Q: A leucine on a helix of the target meets several side chains of the starting binder. Which proteins are these?

A: The target is a DUF7352 domain-containing protein from Gammaproteobacteria, possibly just one domain of it, and the design is a 74-residue minibinder. Every structure and outcome here is a computed prediction, not a laboratory measurement.

Q: Here, then, is the target: MIAMKTLHKFEVPLGSEGVDIELPQENTVRKVEYVVSVHTIFMWIEVEANAVLCDDKSKHHFRAYKTGDGIPEEAIHVGSAVDQYLPDAYHVYRTGPVN

And the starting binder: GSEEEEERELEEAIRRLFEKLLKYLDKGKKIDDEVRQLIYTLFDEAKNFSGLSEIAKKTLKKLREKGYDFDIEQ

Predicted structure:
Amino acid sequence: MIAMKTLHKFEVPLGSEGVDIELPQENTVRKVEYVVSVHTIFMWIEVEANAVLCDDKSKHHFRAYKTGDGIPEEAIHVGSAVDQYLPDAYHVYRTGPVN
Amino acid sequence: GSEEEEERELEEAIRRLFEKLLKYLDKGKKIDDEVRQLIYTLFDEAKNFSGLSEIAKKTLKKLREKGYDFDIEQ
Repeated sequence: MIAMKTLHKFEVPLGSEGVDIELPQENTVRKVEYVVSVHTIFMWIEVEANAVLCDDKSKHHFRAYKTGDGIPEEAIHVGSAVDQYLPDAYHVYRTGPVN
Repeated sequence: GSEEEEERELEEAIRRLFEKLLKYLDKGKKIDDEVRQLIYTLFDEAKNFSGLSEIAKKTLKKLREKGYDFDIEQ
């Protein structure tokens, strides 16, 4: 039996409000990319396809930080994106789950 | 061979996901962004397997009956 995994794409706004995403408990951020033309961070999260339809999903908060920003002690780094044309970098952290 | 068995196993895994999605819809559960992305993935995969056309059709009909408007080519 082949278990199917899938990659889902999400946006992380650049502002301090971040984004809340409901995700299966088993999830892995695989890539974070900043796209200049739309001024948005994209994040790809790998999940088990069956888990998407389960009742046990949890809410996670994701926020992008720049150099010099204060980052909560409990936040966990999930990926960084560098603007290859400017010296800007965005570092995405998660907190949660929040129920 | 082995490649053919892997294809049949993938087809069956996708069929089970369609079946689970039908039950999910029957329970009136929310289609959040993750479920929406899974739905597009399933219909895209179904194009690769003629044996999935009937359950894909049934699933699309259910989505439309529930008031969801997915841009899916048959």

Each trial mutates the best binder so far, called the template. What does V to Q at position 35 do?

A: It is predicted to diminish binding sharply. In the binder's second helix, V35 rests against that leucine, the target's L53. With glutamine, no reliable bound arrangement emerges, probably because a polar amide suits this greasy spot poorly.

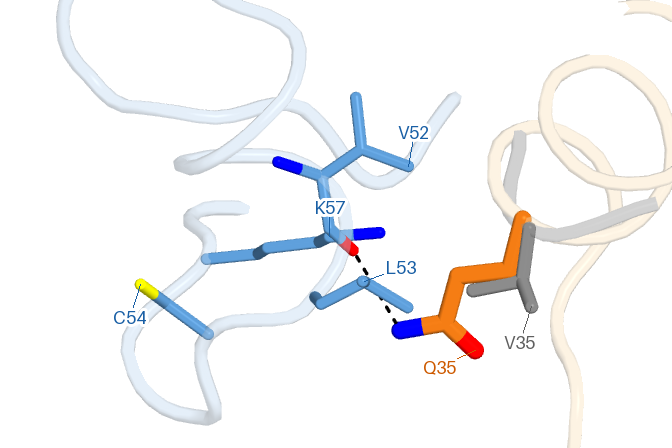
V to Q at position 35 near target V52 and L53, with the old side chain gray, the new one orange and target residues blue. Dashes in these pictures mark polar contacts in a single prediction; a bond that most other predictions lack is treated as absent in the text.

Q: What about E to Q at position 9 with L to F at position 21?

A: Predicted binding is essentially unchanged. In the first helix, Q9 only grazes target I2, where glutamate sat more closely, while F21 meets target L53 as leucine did. The template stays.

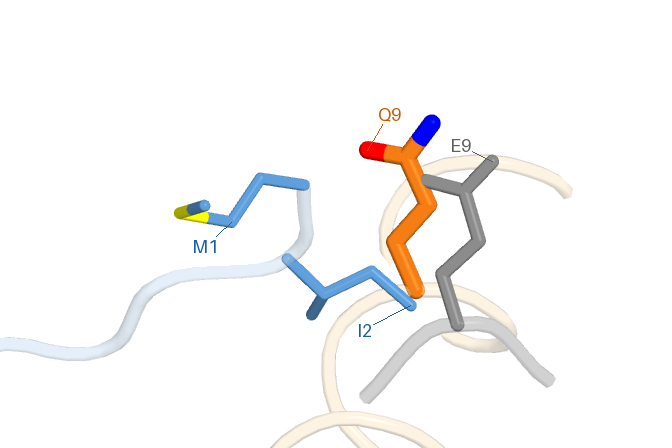
E to Q at position 9, beside target M1 and I2.

Q: And E to I at position 34?

A: This is predicted to boost binding, and it becomes the template. The glutamate lay among target H8, F10, P24 and V52, forming a salt bridge with K57. Isoleucine gives up that bridge and P24, but keeps the other neighbours, reaches V47 and leans on K57. Binder V35 also gains target V52, and binder Q37 a hydrogen bond to H8. This largely nonpolar pocket seems to prefer a hydrocarbon to a charge.

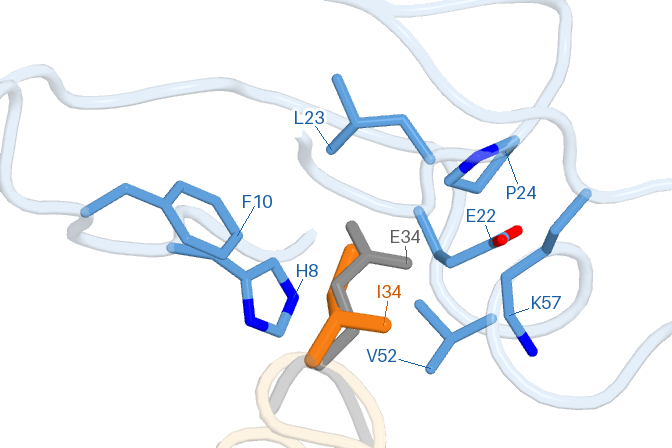
E to I at position 34, among target H8, F10, P24, V52 and K57.

Q: How does L to Y at position 17 fare with L to Q at position 38?

A: The pair is predicted to diminish binding severely. Binder L17 normally nestles against target M4, A49 and N50, and binder L38 against V52 and L53. The variant has no dependable placement. Added bulk, added polarity or both could be responsible.

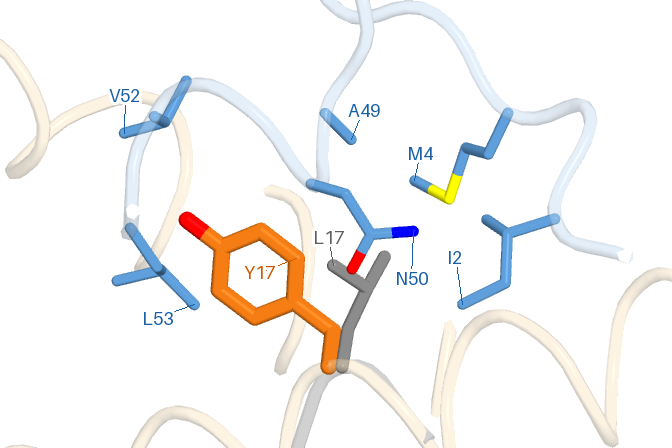
L to Y at position 17, overlaid on the earlier design's pose near target M4, A49 and N50.

Q: What comes of E to R at position 9 with T to I at position 41?

A: Together they are predicted to boost binding, and both enter the template. R9 brushes target I2, where E9 by now has no lasting contact. In the second helix, T41 only skimmed target M4 and T6, whereas I41 settles against T6. That closer fit is a plausible cause, though neither mutation is tested alone.

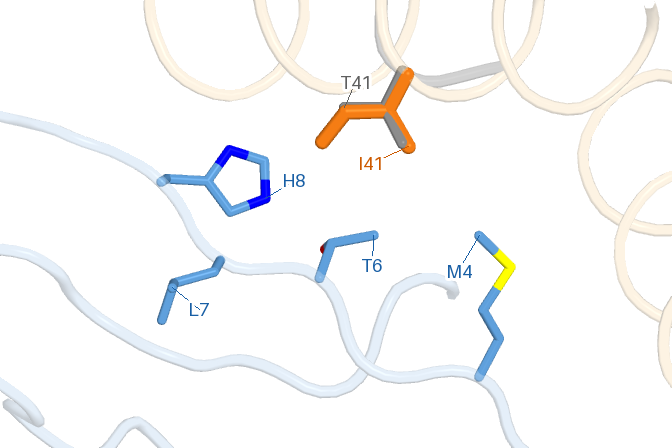
T to I at position 41, near target M4 and T6.

Q: What about R to Q at position 16 with I to V at position 55?

A: Predicted binding holds level, so neither is kept. Binder R16 grazes target I2; Q16 touches M1 and hydrogen-bonds to the I2 backbone, and binder A13 gains M4, all without evident benefit. Binder position 55, in the third helix, stays off the interface.

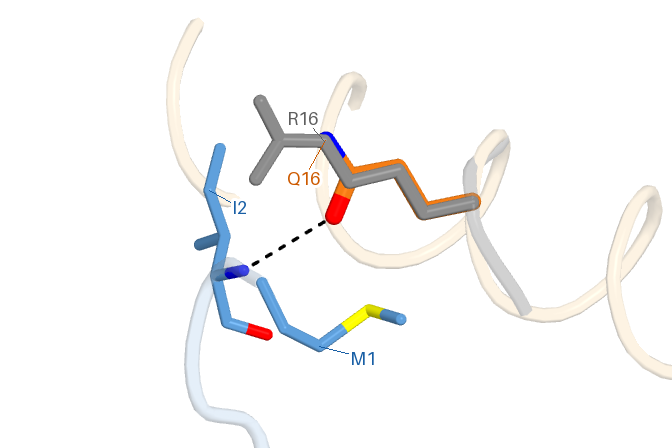
R to Q at position 16, beside target M1 and I2.

Q: And S to R at the binder's position 53?

A: No real change in binding is predicted. Neither side chain on this third helix keeps contact with the target, and the template stands.

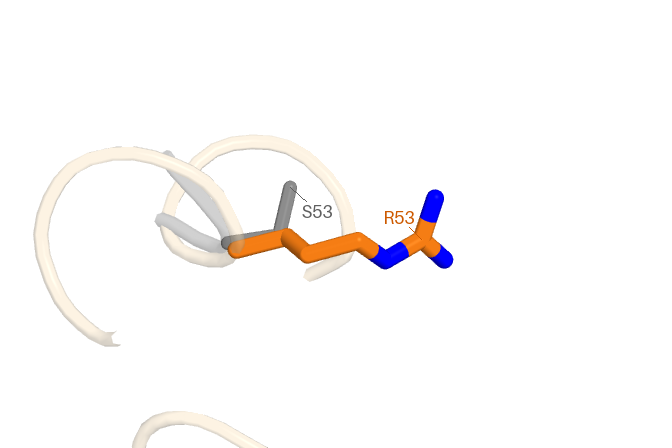
S to R at binder position 53, with no target residue near enough to draw.

Q: What does L to W at position 17 do with I to Y at position 34?

A: They are predicted to diminish binding greatly. W17 keeps leucine's neighbours and adds target L53. Y34 loses target F10, reaches L23 and P24, and hydrogen-bonds to the E22 backbone. The binder shifts, and despite fresh contacts elsewhere, its I14 leaves target M4 while its K20 and L21 leave L53. One or both rings may be too large for the original fit.

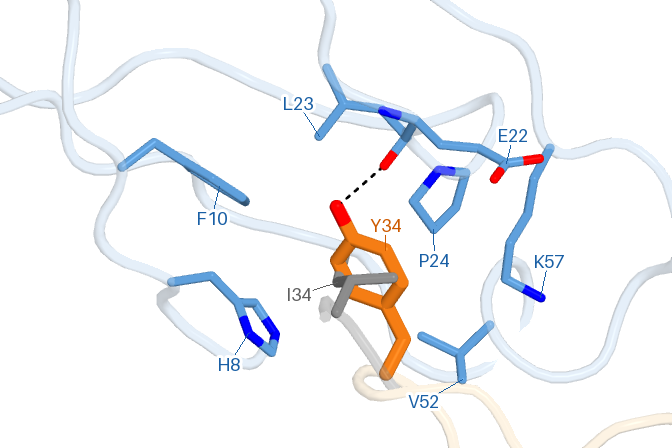
I to Y at position 34, among target H8, F10, E22, L23, P24 and V52.

Q: What about R to Q at position 16 alone?

A: Predicted binding stays much the same. Glutamine trades a glancing touch on target I2 for contact with M1, and is not carried forward.

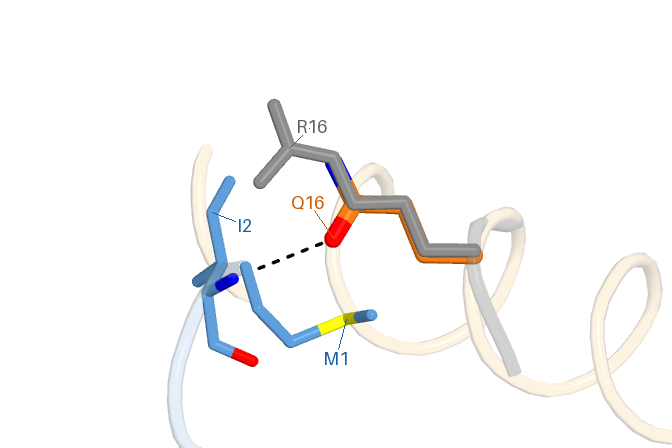
R to Q at position 16, next to target M1 and I2.

Q: And Y to N at position 24 with D to N at position 32?

A: These leave predicted binding about even, and the template is retained. Binder N24 hydrogen-bonds to the backbone of target L53, replacing the ring's contact. In the binder's loop, N32 exchanges a salt bridge with target K57 for a hydrogen bond to E22. Binder K20 gains N50 while V35 loses L53, so the trades may cancel.

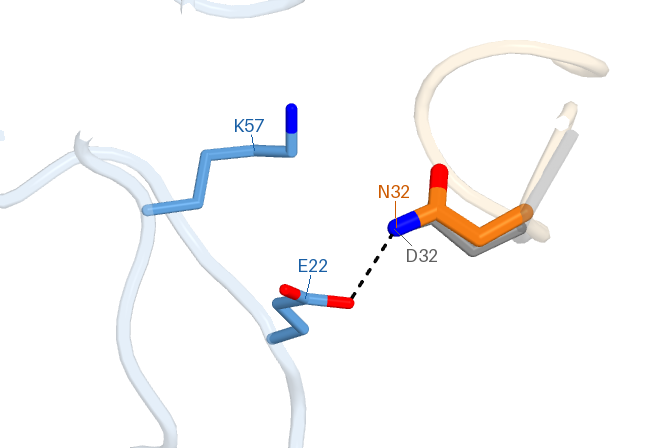
D to N at position 32, near target E22 and K57.

Q: How does Y to F at position 24 compare?

A: It makes little predicted difference and is not adopted. Either ring lies against target L53, suggesting that the hydroxyl is dispensable.

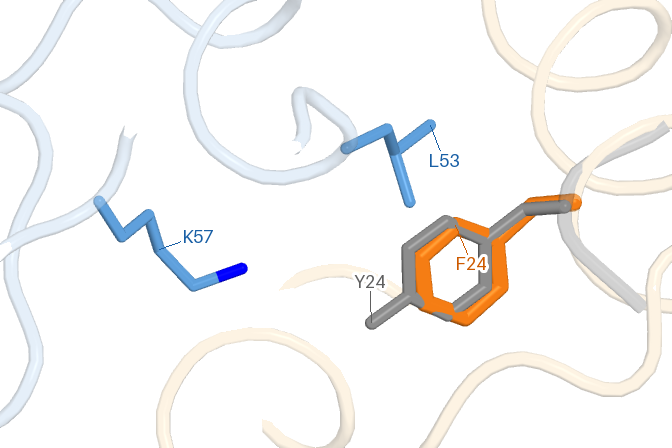
Y to F at position 24, near target L53 and K57.

Q: What follows from R to A at position 16 with Q to I at position 37?

A: This combination is predicted to diminish binding steeply. A16 loses arginine's faint touch on target I2. I37 still meets target H8, but cannot make glutamine's hydrogen bonds to H8 and the K9 backbone. Binder I14 also loses M4, and I34 loses F10. Since position 16 tolerates glutamine, the missing hydrogen bonds are the likelier cause, though this is not isolated.

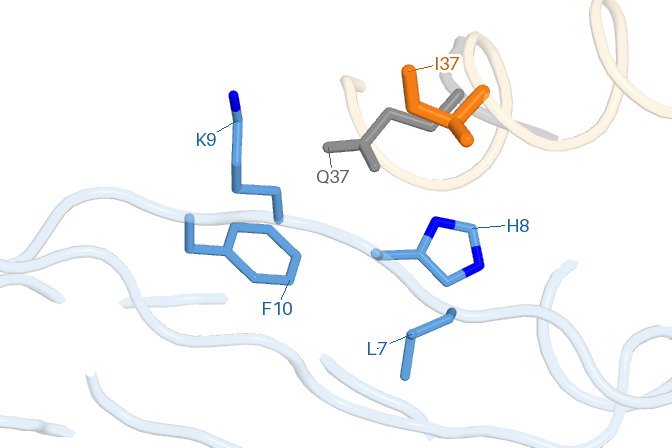
Q to I at position 37, beside target H8, K9 and F10.

Q: And A to F at position 13?

A: It is predicted to diminish binding. In the first helix, alanine touches target I2. The ring adds A3 and M4, but binder I14 loses M4, so the larger group may be displacing a useful neighbour.

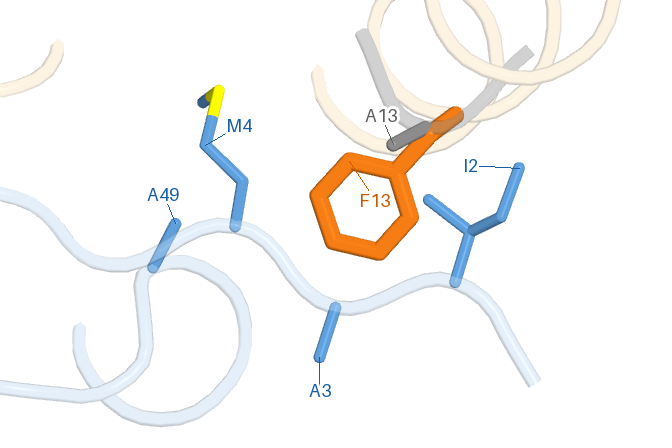
A to F at position 13, near target I2, A3 and M4.

Q: What about E to I at position 12 with I to S at position 41?

A: These mutations are predicted to diminish binding. Binder E12 lay against target I2 and binder I41 against T6, and neither replacement holds a contact. Either loss could matter.

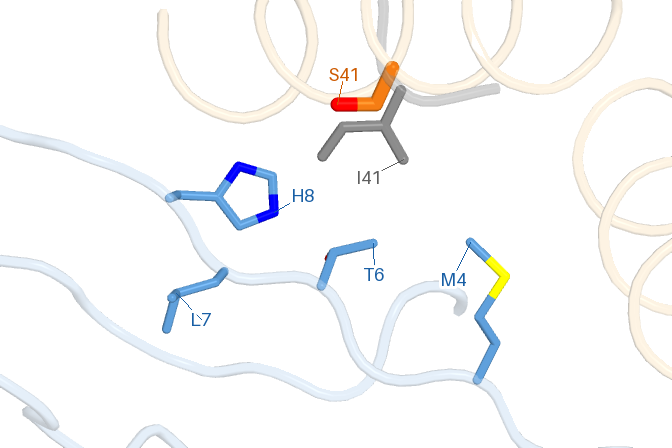
I to S at position 41, near target M4 and T6.

Q: And L to Y at position 17 with Q to L at position 37?

A: They are predicted to diminish binding heavily, with no trustworthy bound arrangement. Tyrosine may crowd L17's place by target M4, A49 and N50, while leucine cannot supply Q37's hydrogen bonds to target H8 and K9. Their effects cannot be separated.

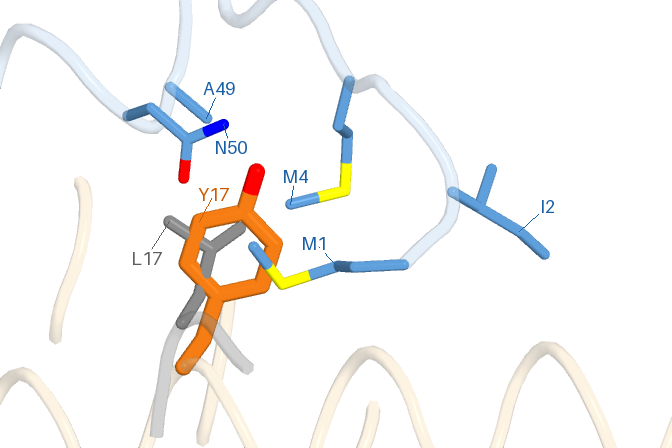
L to Y at position 17, near target M4, A49 and N50.

Q: What does Y to R at position 24 do with D to E at position 33?

A: Predicted binding barely moves, and neither is kept. R24 stays against target L53, hydrogen-bonds to its backbone and pairs with D55, but nearby K57 may repel it. Binder position 33 just skims target F10 either way.

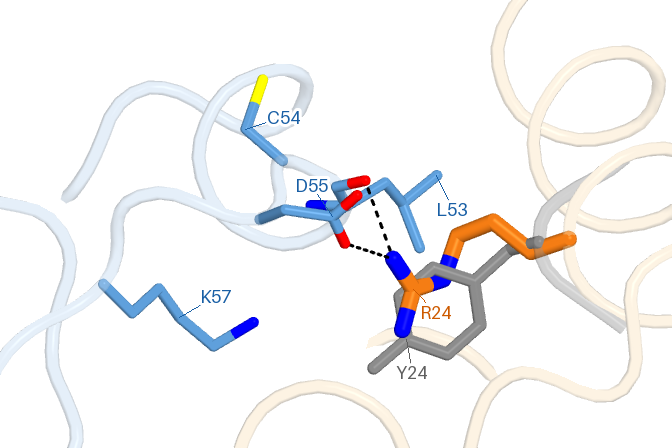
Y to R at position 24, near target L53, D55 and K57.

Q: Which design is best overall?

A: The one with E to R at position 9, E to I at position 34 and T to I at position 41. It is predicted to bind far better than the start, with a confidently modelled interface.

Its sequence is: GSEEEEERRLEEAIRRLFEKLLKYLDKGKKIDDIVRQLIYILFDEAKNFSGLSEIAKKTLKKLREKGYDFDIEQ

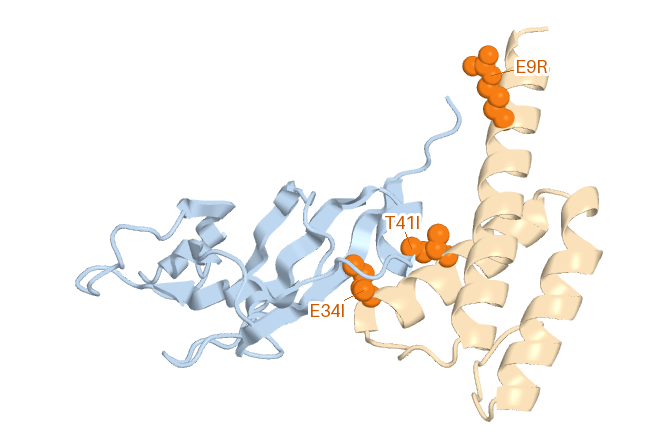
The final complex, with the target pale blue, the binder pale orange and side chains that differ from the start as orange spheres.

Q: What does this target want from a binder?

A: The predictions favor moderately sized nonpolar side chains: binder I34 in the pocket of target H8, F10, V47 and V52, and binder V35 against V52 and L53. Paired mutations also point, less certainly, to L38 beside V35, L17 against target M4 and A49, I41 against T6, and Q37 hydrogen-bonding to H8 and the K9 backbone. Binder position 13 does better small, while 24 accepts varied chemistry.

They argue against a polar residue at 35, glutamate at 34 and, tentatively, large rings at 17 or 34 and purely nonpolar replacements at 37. Extra polar contacts at the rim bring no clear predicted gain.